The target is an NADPH-dependent FMN reductase-like domain-containing protein from Sutterella: MKILLINGSPREGNTARVLEALAARLGGHDVETLRLGELGIRGCIGCLRCQQDVEHFVCHQTGDDANAVLAKIVAADVVLMATPLYGHCFTAQMKCLDDRMSALMKWVGGEHPHVVSALKDKPMGLAVTCGGPSAGNADLLLALFDKTAEGRQARVFGKYVFEFCPGDPAGFTPDEALLARMAADVAALG

The starting design is a 65-residue minibinder: GDTDYTGLSDEELIKAFSAVMDAFFDGDIDRDEFVRNLRNLKKAMADSDKKKVKNILLFIDELLK

Structure prediction before any mutation:
């Protein structure tokens, strides 16, 4: 399988350690990790030009890395969005990407009018790193991910919260049981 | 255009939504008029139990940020 791991952290921190450990458990697959902190993806500007193009699942705001990442998302067999918890939500970097994903949805008129999604039935997951417990901290992001995936016709294969992450990532050893569950859930998609 | 969609049936709402999407696609209405019509359609669709209307509402929400 082609597995895309997207790290929304602006720094090399706990989320990077989680994804390194997960990738080590996914041997035998084509695993690619993208670090959004190393890319330039601007926020959506609300122009809606993507809705005047039925032929291409591309954002019409050009000059940044968004369309390259959108193309990788469409091509992947499995997508895992991984983010530290910033303000109870995605990082700004991940939210910029998330908002540009509207380009992956089209309305098709005619005899059977419907929404077409480039993400239809695509296995998508969420991994969250946070300094405290999931309850009361990650709840809104977990709900946002489900709601957004529903509208995009994607398949949520799992949501995973690494609780009590340390301030210094050098001392972070990700929960082995949670990593094993993530790897098993991904392997079961094959 | 910018139309009050209250009182329309689910089937009429779906046809109105499709016409608004087509008008924007064809360039017959601009972005601001498109957004106004999407907001009015969302308001009229809010209480529908029809799955296709609920799916359209999710799509409108994706577009309106």
């Amino acid at each position: 399988m082609k597995i895309l791991l997207i790290n929304g952290s602006p720094r090399e921190g706990n989320t990077a350690r989680v994804l390194e450990a997960l990738a080590a458990r996914l041997g035998g697959h084509d695993v690619e990790t993208l670090r959004l902190g190393e890319l330039g993806i601007r926020g959506c500007i609300g122009c809606l030009r993507c809705q005047q193009d039925v032929e291409h699942f591309v954002c019409h705001q050009t000059g940044d890395d968004a369309n390259a990442v959108l193309a990788k998302i469409v091509a992947a067999d499995v997508v895992l969005m991984a983010t530290p918890l910033y303000g109870h939500c995605f990082t700004a970097q991940m939210k910029c990407l998330d908002d540009r994903m509207s380009a992956l949805m089209k309305w098709v008129g005619g005899e059977h009018p419907h929404v077409v999604s480039a993400l239809k039935d695509k296995p998508m997951g969420l991994a969250v790193t946070c300094g405290g417990p999931s309850a009361g901290n990650a709840d809104l992001l977990l709900a946002l991910f489900d709601k957004t995936a529903e509208g995009r016709q994607a398949r949520v294969f799992g949501k995973y919260v690494f609780e009590f992450c340390p301030g210094d990532p050098a001392g972070f050893t990700p929960d082995e049981a949670l990593l094993a569950r993530m790897a098993a859930d991904v392997a079961a998609l094959g | 255009g910018d139309t009050d969609y209250t009182g329309l049936s689910d089937e009429e709402l779906i046809k109105a939504f499709s016409a608004v999407m087509d008008a924007f696609f064809d360039g017959d209405i601009d972005r601001d008029e498109f957004v106004r019509n999407l907001r009015n359609l969302k308001k009229a669709m809010a209480d529908s139990d029809k799955k296709k209307v609920k799916n359209i509402l999710l799509f409108i929400d994706e577009l309106l940020k």

Nothing here comes from a binding experiment: every structure and every outcome is a prediction.

Let's look at the site. The target offers a strand bearing M105, K106 and W107, with P113 and V115 nearby. Binder residues F17, S18 and M21 in helix 1, and I56 and F59 in helix 3, gather around that tryptophan. The binder's F24, F25, F34 and L63 cover a patch formed by target L48, Q51, Q52 and V54. Along helix 3, binder L58 rests on target K147, E150 and G151, while E62 reaches target S102 and R152.

We call the best design so far the template, and each trial is built on it and compared with it.

Trial 1 makes the replacements I56T/F59R, and predicted affinity falls steeply. In the template, both helix 3 residues touch target W107, and F59 also covers M105, K106 and V115. The variant has no reliable pose, so we cannot inspect its contacts. A polar threonine and a charged arginine plausibly make poor partners for this largely nonpolar surface.

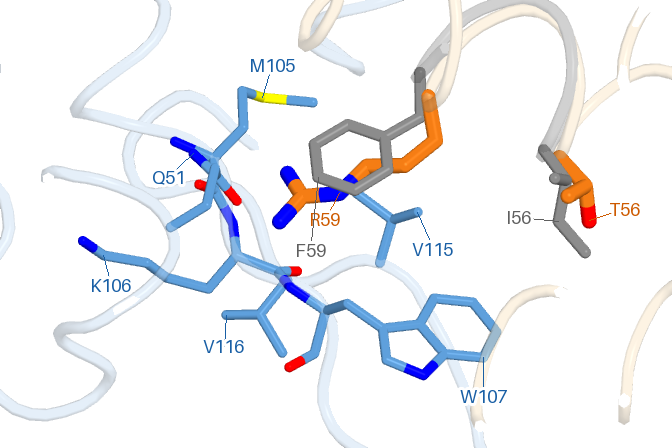
I56T/F59R laid onto the template's pose near target M105, K106, W107 and V115, with old side chains gray, new ones orange and target residues blue. These views use one predicted model apiece and draw its polar contacts as dashes; the text counts only contacts that most of the models share.

With K52L/N55D, trial 2 scores above the template. The binder's lysine donated a hydrogen bond to the backbone of target P113; leucine instead lies against the proline, a natural partner for a hydrocarbon side chain. N55 had no lasting contact, and D55 only grazes target V115. Binder I14 now reaches P113 too, although F24 loses target Q52. We cannot divide the credit between the replacements, and both enter the template.

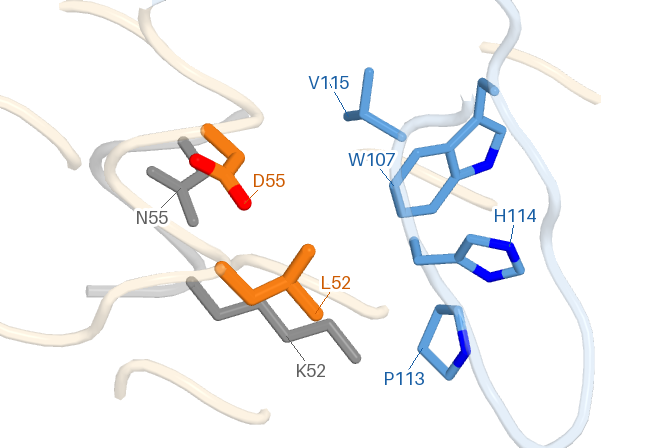
K52L/N55D beside target W107, P113, H114 and V115.

Trial 3, F34W/L63F, lands far below the template. In helix 2, tryptophan meets target L48 just as phenylalanine did. In helix 3, F63 extends the leucine's contact with target Q51 to L48, S102 and M105. Yet binder S18 loses its hydrogen bond to W107, and L58 leaves K147. Perhaps the added bulk nudges the helices out of place.

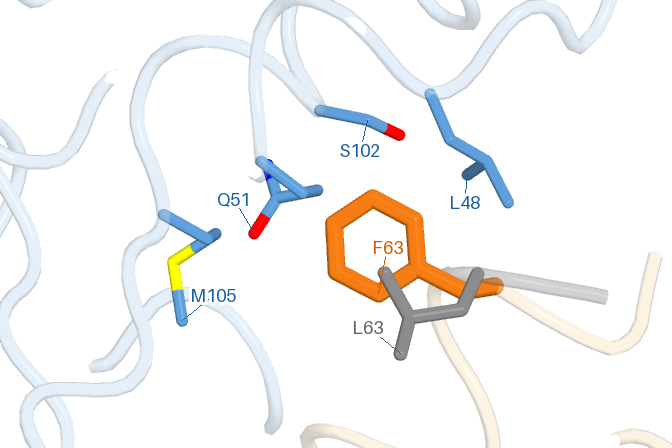
L63F among target L48, Q51, S102 and M105.

Predicted affinity drops sharply in trial 4, F59V/K65M. The binder's F59 spanned target Q51, M105, K106, W107 and V115, whereas the small valine reaches only V115. At the binder's tip, K65 touched target C44 and hydrogen-bonded to S102 and the D99 backbone; methionine has no amino group and makes no stable contact. Either loss could be costly.

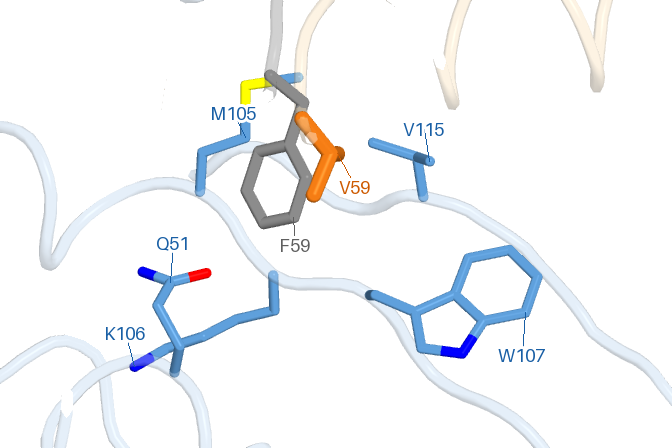
F59V with target Q51, M105, K106, W107 and V115.

In trial 5 we have D55L/F59H, which scores well below the template. Binder D55 scarcely met the target, while F59 had a broad footprint. Histidine keeps a ring but is smaller and more polar, which may suit that surface poorly. With no dependable pose for the variant, this remains an inference.

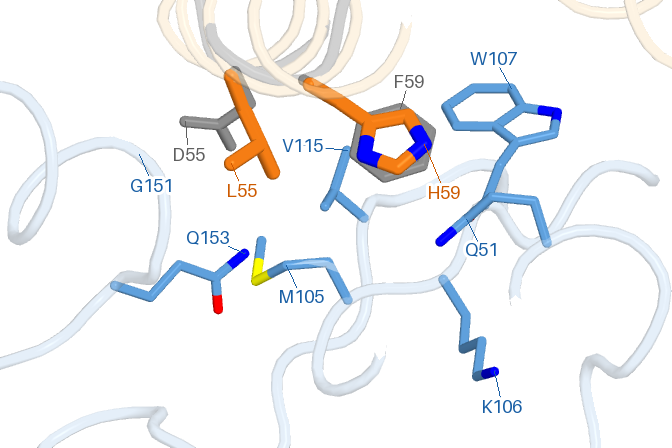
D55L/F59H laid onto the template's pose, near target M105, W107, V115 and G151.

Trial 6 brings M21L/I56L and a large fall in predicted affinity. Both binder positions touch target W107 before and after, and I14 joins them, so the contacts do not explain the result. Side-chain shape may matter here, even among hydrophobic residues.

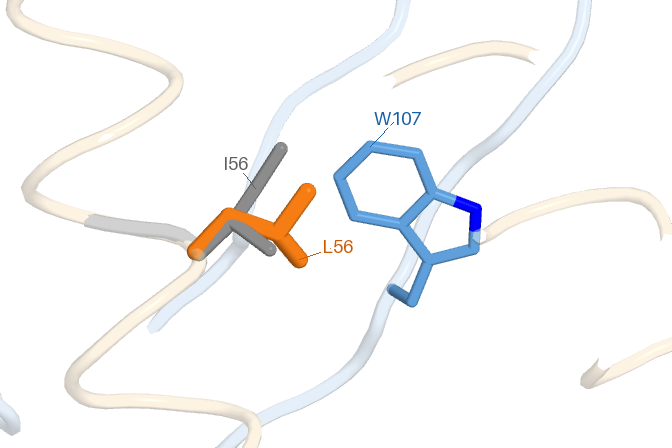
I56L against target W107.

F17S/L58F, in trial 7, scores far below the template. Binder F17 lay against target W107, and L58 against K147, E150 and G151. Serine removes an aromatic partner from the tryptophan, while phenylalanine asks for more room against the target helix. Both are plausible causes, but the variant's placement is too uncertain to show new contacts.

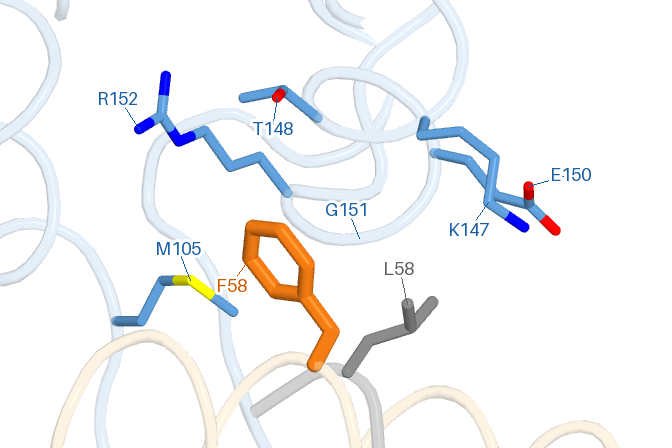
L58F near target K147, E150 and G151.

For trial 8 the replacements are F34Y/E62D, and predicted affinity falls. Tyrosine keeps the contact with target L48, though binder F24 loses its own. Aspartate still hydrogen-bonds to target S102 but lacks the glutamate's salt bridge to R152. The charge is the same, so being one carbon shorter probably leaves it out of reach.

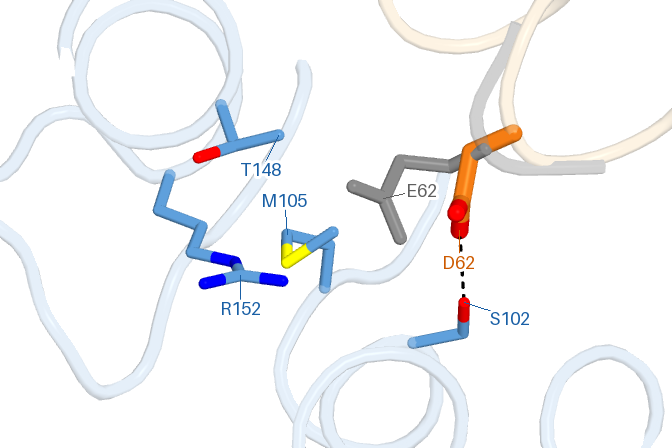
E62D with target S102 and R152.

Trial 9 tries L58H/F59W, and the score ends up far beneath the template's. These neighbors in helix 3 covered the target's helix around G151 and its strand around W107, respectively. No trustworthy pose emerges for the variant. A polar ring at 58 and a larger ring at 59 may each spoil a close fit.

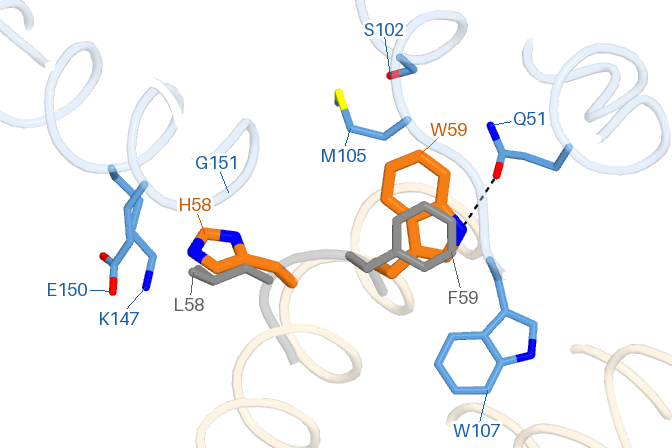
L58H/F59W near target M105, W107, K147, E150 and G151.

Next is trial 10, L52F/F59L, where predicted affinity falls a long way. Binder position 52 trades target P113 for W107 and H114. Leucine at 59 keeps only W107 from the phenylalanine's broad footprint, and the hydrogen bond from binder S18 to W107 disappears. Together with the valine variant, this suggests that hydrophobicity alone is not enough at 59.

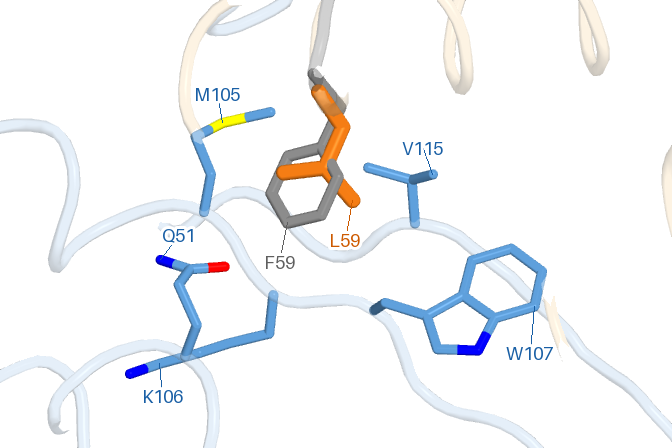
F59L with target Q51, M105, K106, W107 and V115.

Trial 11, D55W/L58E, also scores far below the template. Tryptophan reaches target G151 and Q153, where the aspartate only brushed V115. Glutamate forms a salt bridge with target K147 but gives up the leucine's packing along that helix. An exposed ion pair may be poor compensation, especially with the target's acidic E150 nearby, though the bulky tryptophan could share the blame.

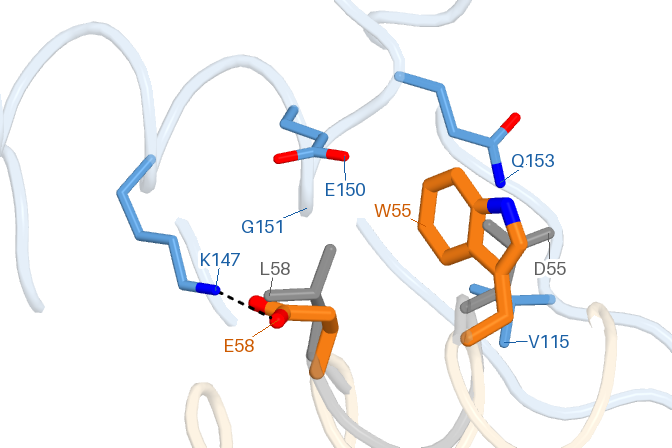
D55W/L58E beside target V115, K147, E150, G151 and Q153.

With S18D/D49E in trial 12, predicted affinity holds about level. Like the serine, binder D18 touches and hydrogen-bonds to target W107, and it adds contact with G109 and a hydrogen bond to the G110 backbone. Position 49, in a binder loop, has no stable target contact in either form. The extra contacts bring no clear gain, and neither replacement is kept.

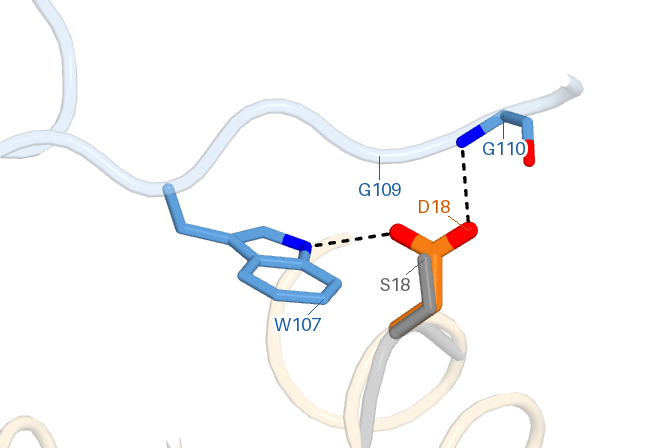
S18D near target W107, G109 and G110.

Trial 13 combines S18D/F25R, and predicted affinity rises. D18 preserves the serine's interactions with target W107. Binder F25 lay on target L48, Q51 and Q52; arginine lies along Q52 and V54 and hydrogen-bonds to the backbones of Q51 and W107. Its long chain and several donor groups let it link two parts of the site. Binder F24 also regains Q52, and L52 now touches W107. Since S18D brought no gain in its previous pairing, the arginine is the likelier cause. Both replacements join the template.

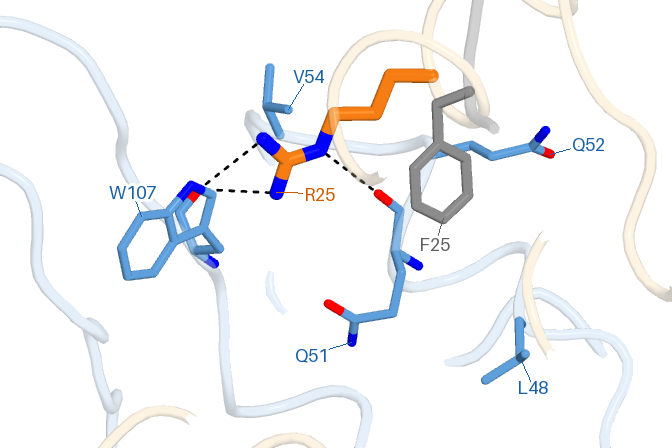
F25R among target L48, Q51, Q52, V54 and W107.

R25L/L52M puts trial 14 below this new template. Leucine at 25 still touches target Q52 and V54, but its side chain cannot make the arginine's hydrogen bonds. Methionine at 52 keeps target W107 and P113 and adds H114. The missing hydrogen bonds seem the simplest explanation, although the methionine's effect is not isolated.

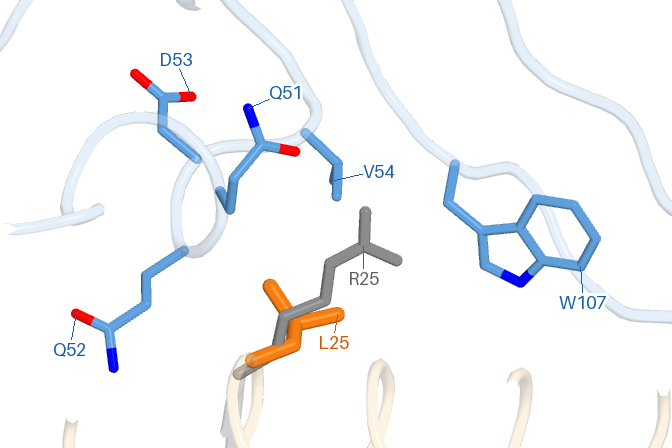
R25L with target Q51, Q52, V54 and W107.

In trial 15, R25F/E62Q, predicted affinity falls. Phenylalanine returns to target L48, Q51 and Q52 without the arginine's backbone bonds. Glutamine matches glutamate in length but is neutral, and it keeps only a hydrogen bond to target S102, losing the R152 salt bridge. Read alongside E62D, this suggests that binder position 62 needs both reach and charge.

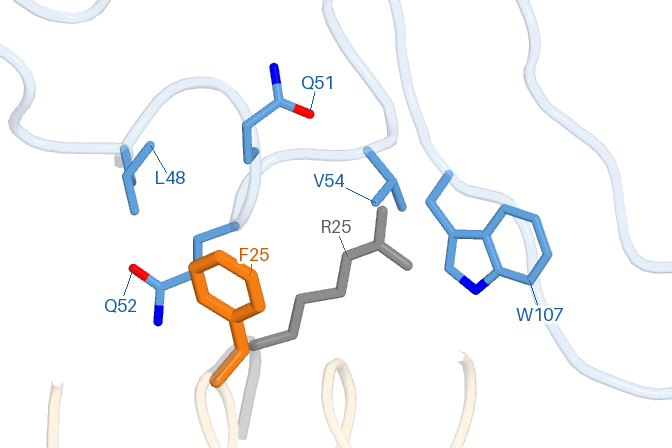
R25F near target L48, Q51, Q52, V54 and W107.

Trial 16 makes F34A/L58V and scores below the template. Alanine no longer reaches target L48, and valine keeps G151 while losing K147 and E150. Both replacements shrink a hydrophobic side chain, so the loss of buried surface probably accounts for the decline.

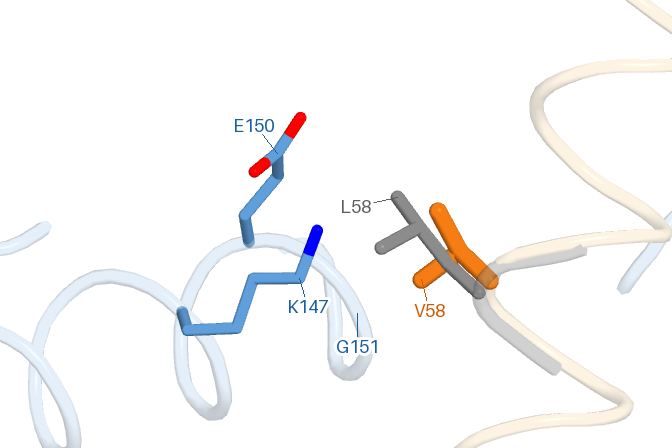
L58V against target K147, E150 and G151.

The best design overall is therefore the one from trial 13. It carries S18D/F25R/K52L/N55D, its interface is modelled with confidence, and its predicted affinity is far above that of the starting design.

Its sequence is: GDTDYTGLSDEELIKAFDAVMDAFRDGDIDRDEFVRNLRNLKKAMADSDKKLVKDILLFIDELLK

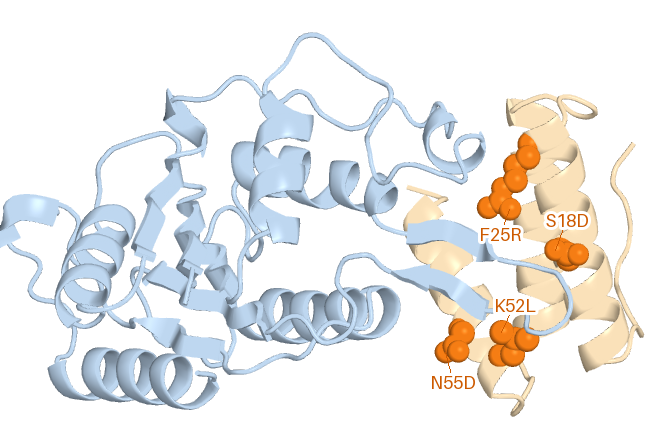
The final complex, with the target pale blue, the binder pale orange and the side chains that differ from the start as orange spheres.

So what does this target want? Because replacements came in pairs, preferences at single positions are inferences. The predictions favor a close-fitting hydrophobic cluster around target W107, built from binder F17, M21, L52, I56 and F59, with L52 also covering target P113. Phenylalanine looks especially important at 59, since every variant with a smaller, larger or more polar residue there scores far lower. Leucine at 58 suits the target helix around G151, and F24, F34 and L63 cover target L48.

Around that core, the predictions favor polar side chains with specific partners: arginine at 25 for the target's Q51 and W107 backbones, glutamate at 62 for S102 and R152, and, more tentatively, lysine at 65 for D99 and S102. Position 18 appears to accept serine or aspartate as a hydrogen-bond partner for W107. They argue against reshaping the hydrophobic cluster, adding bulk at 34 and 63 together, putting charge in place of packing at 58 or 59, and shortening or neutralizing E62.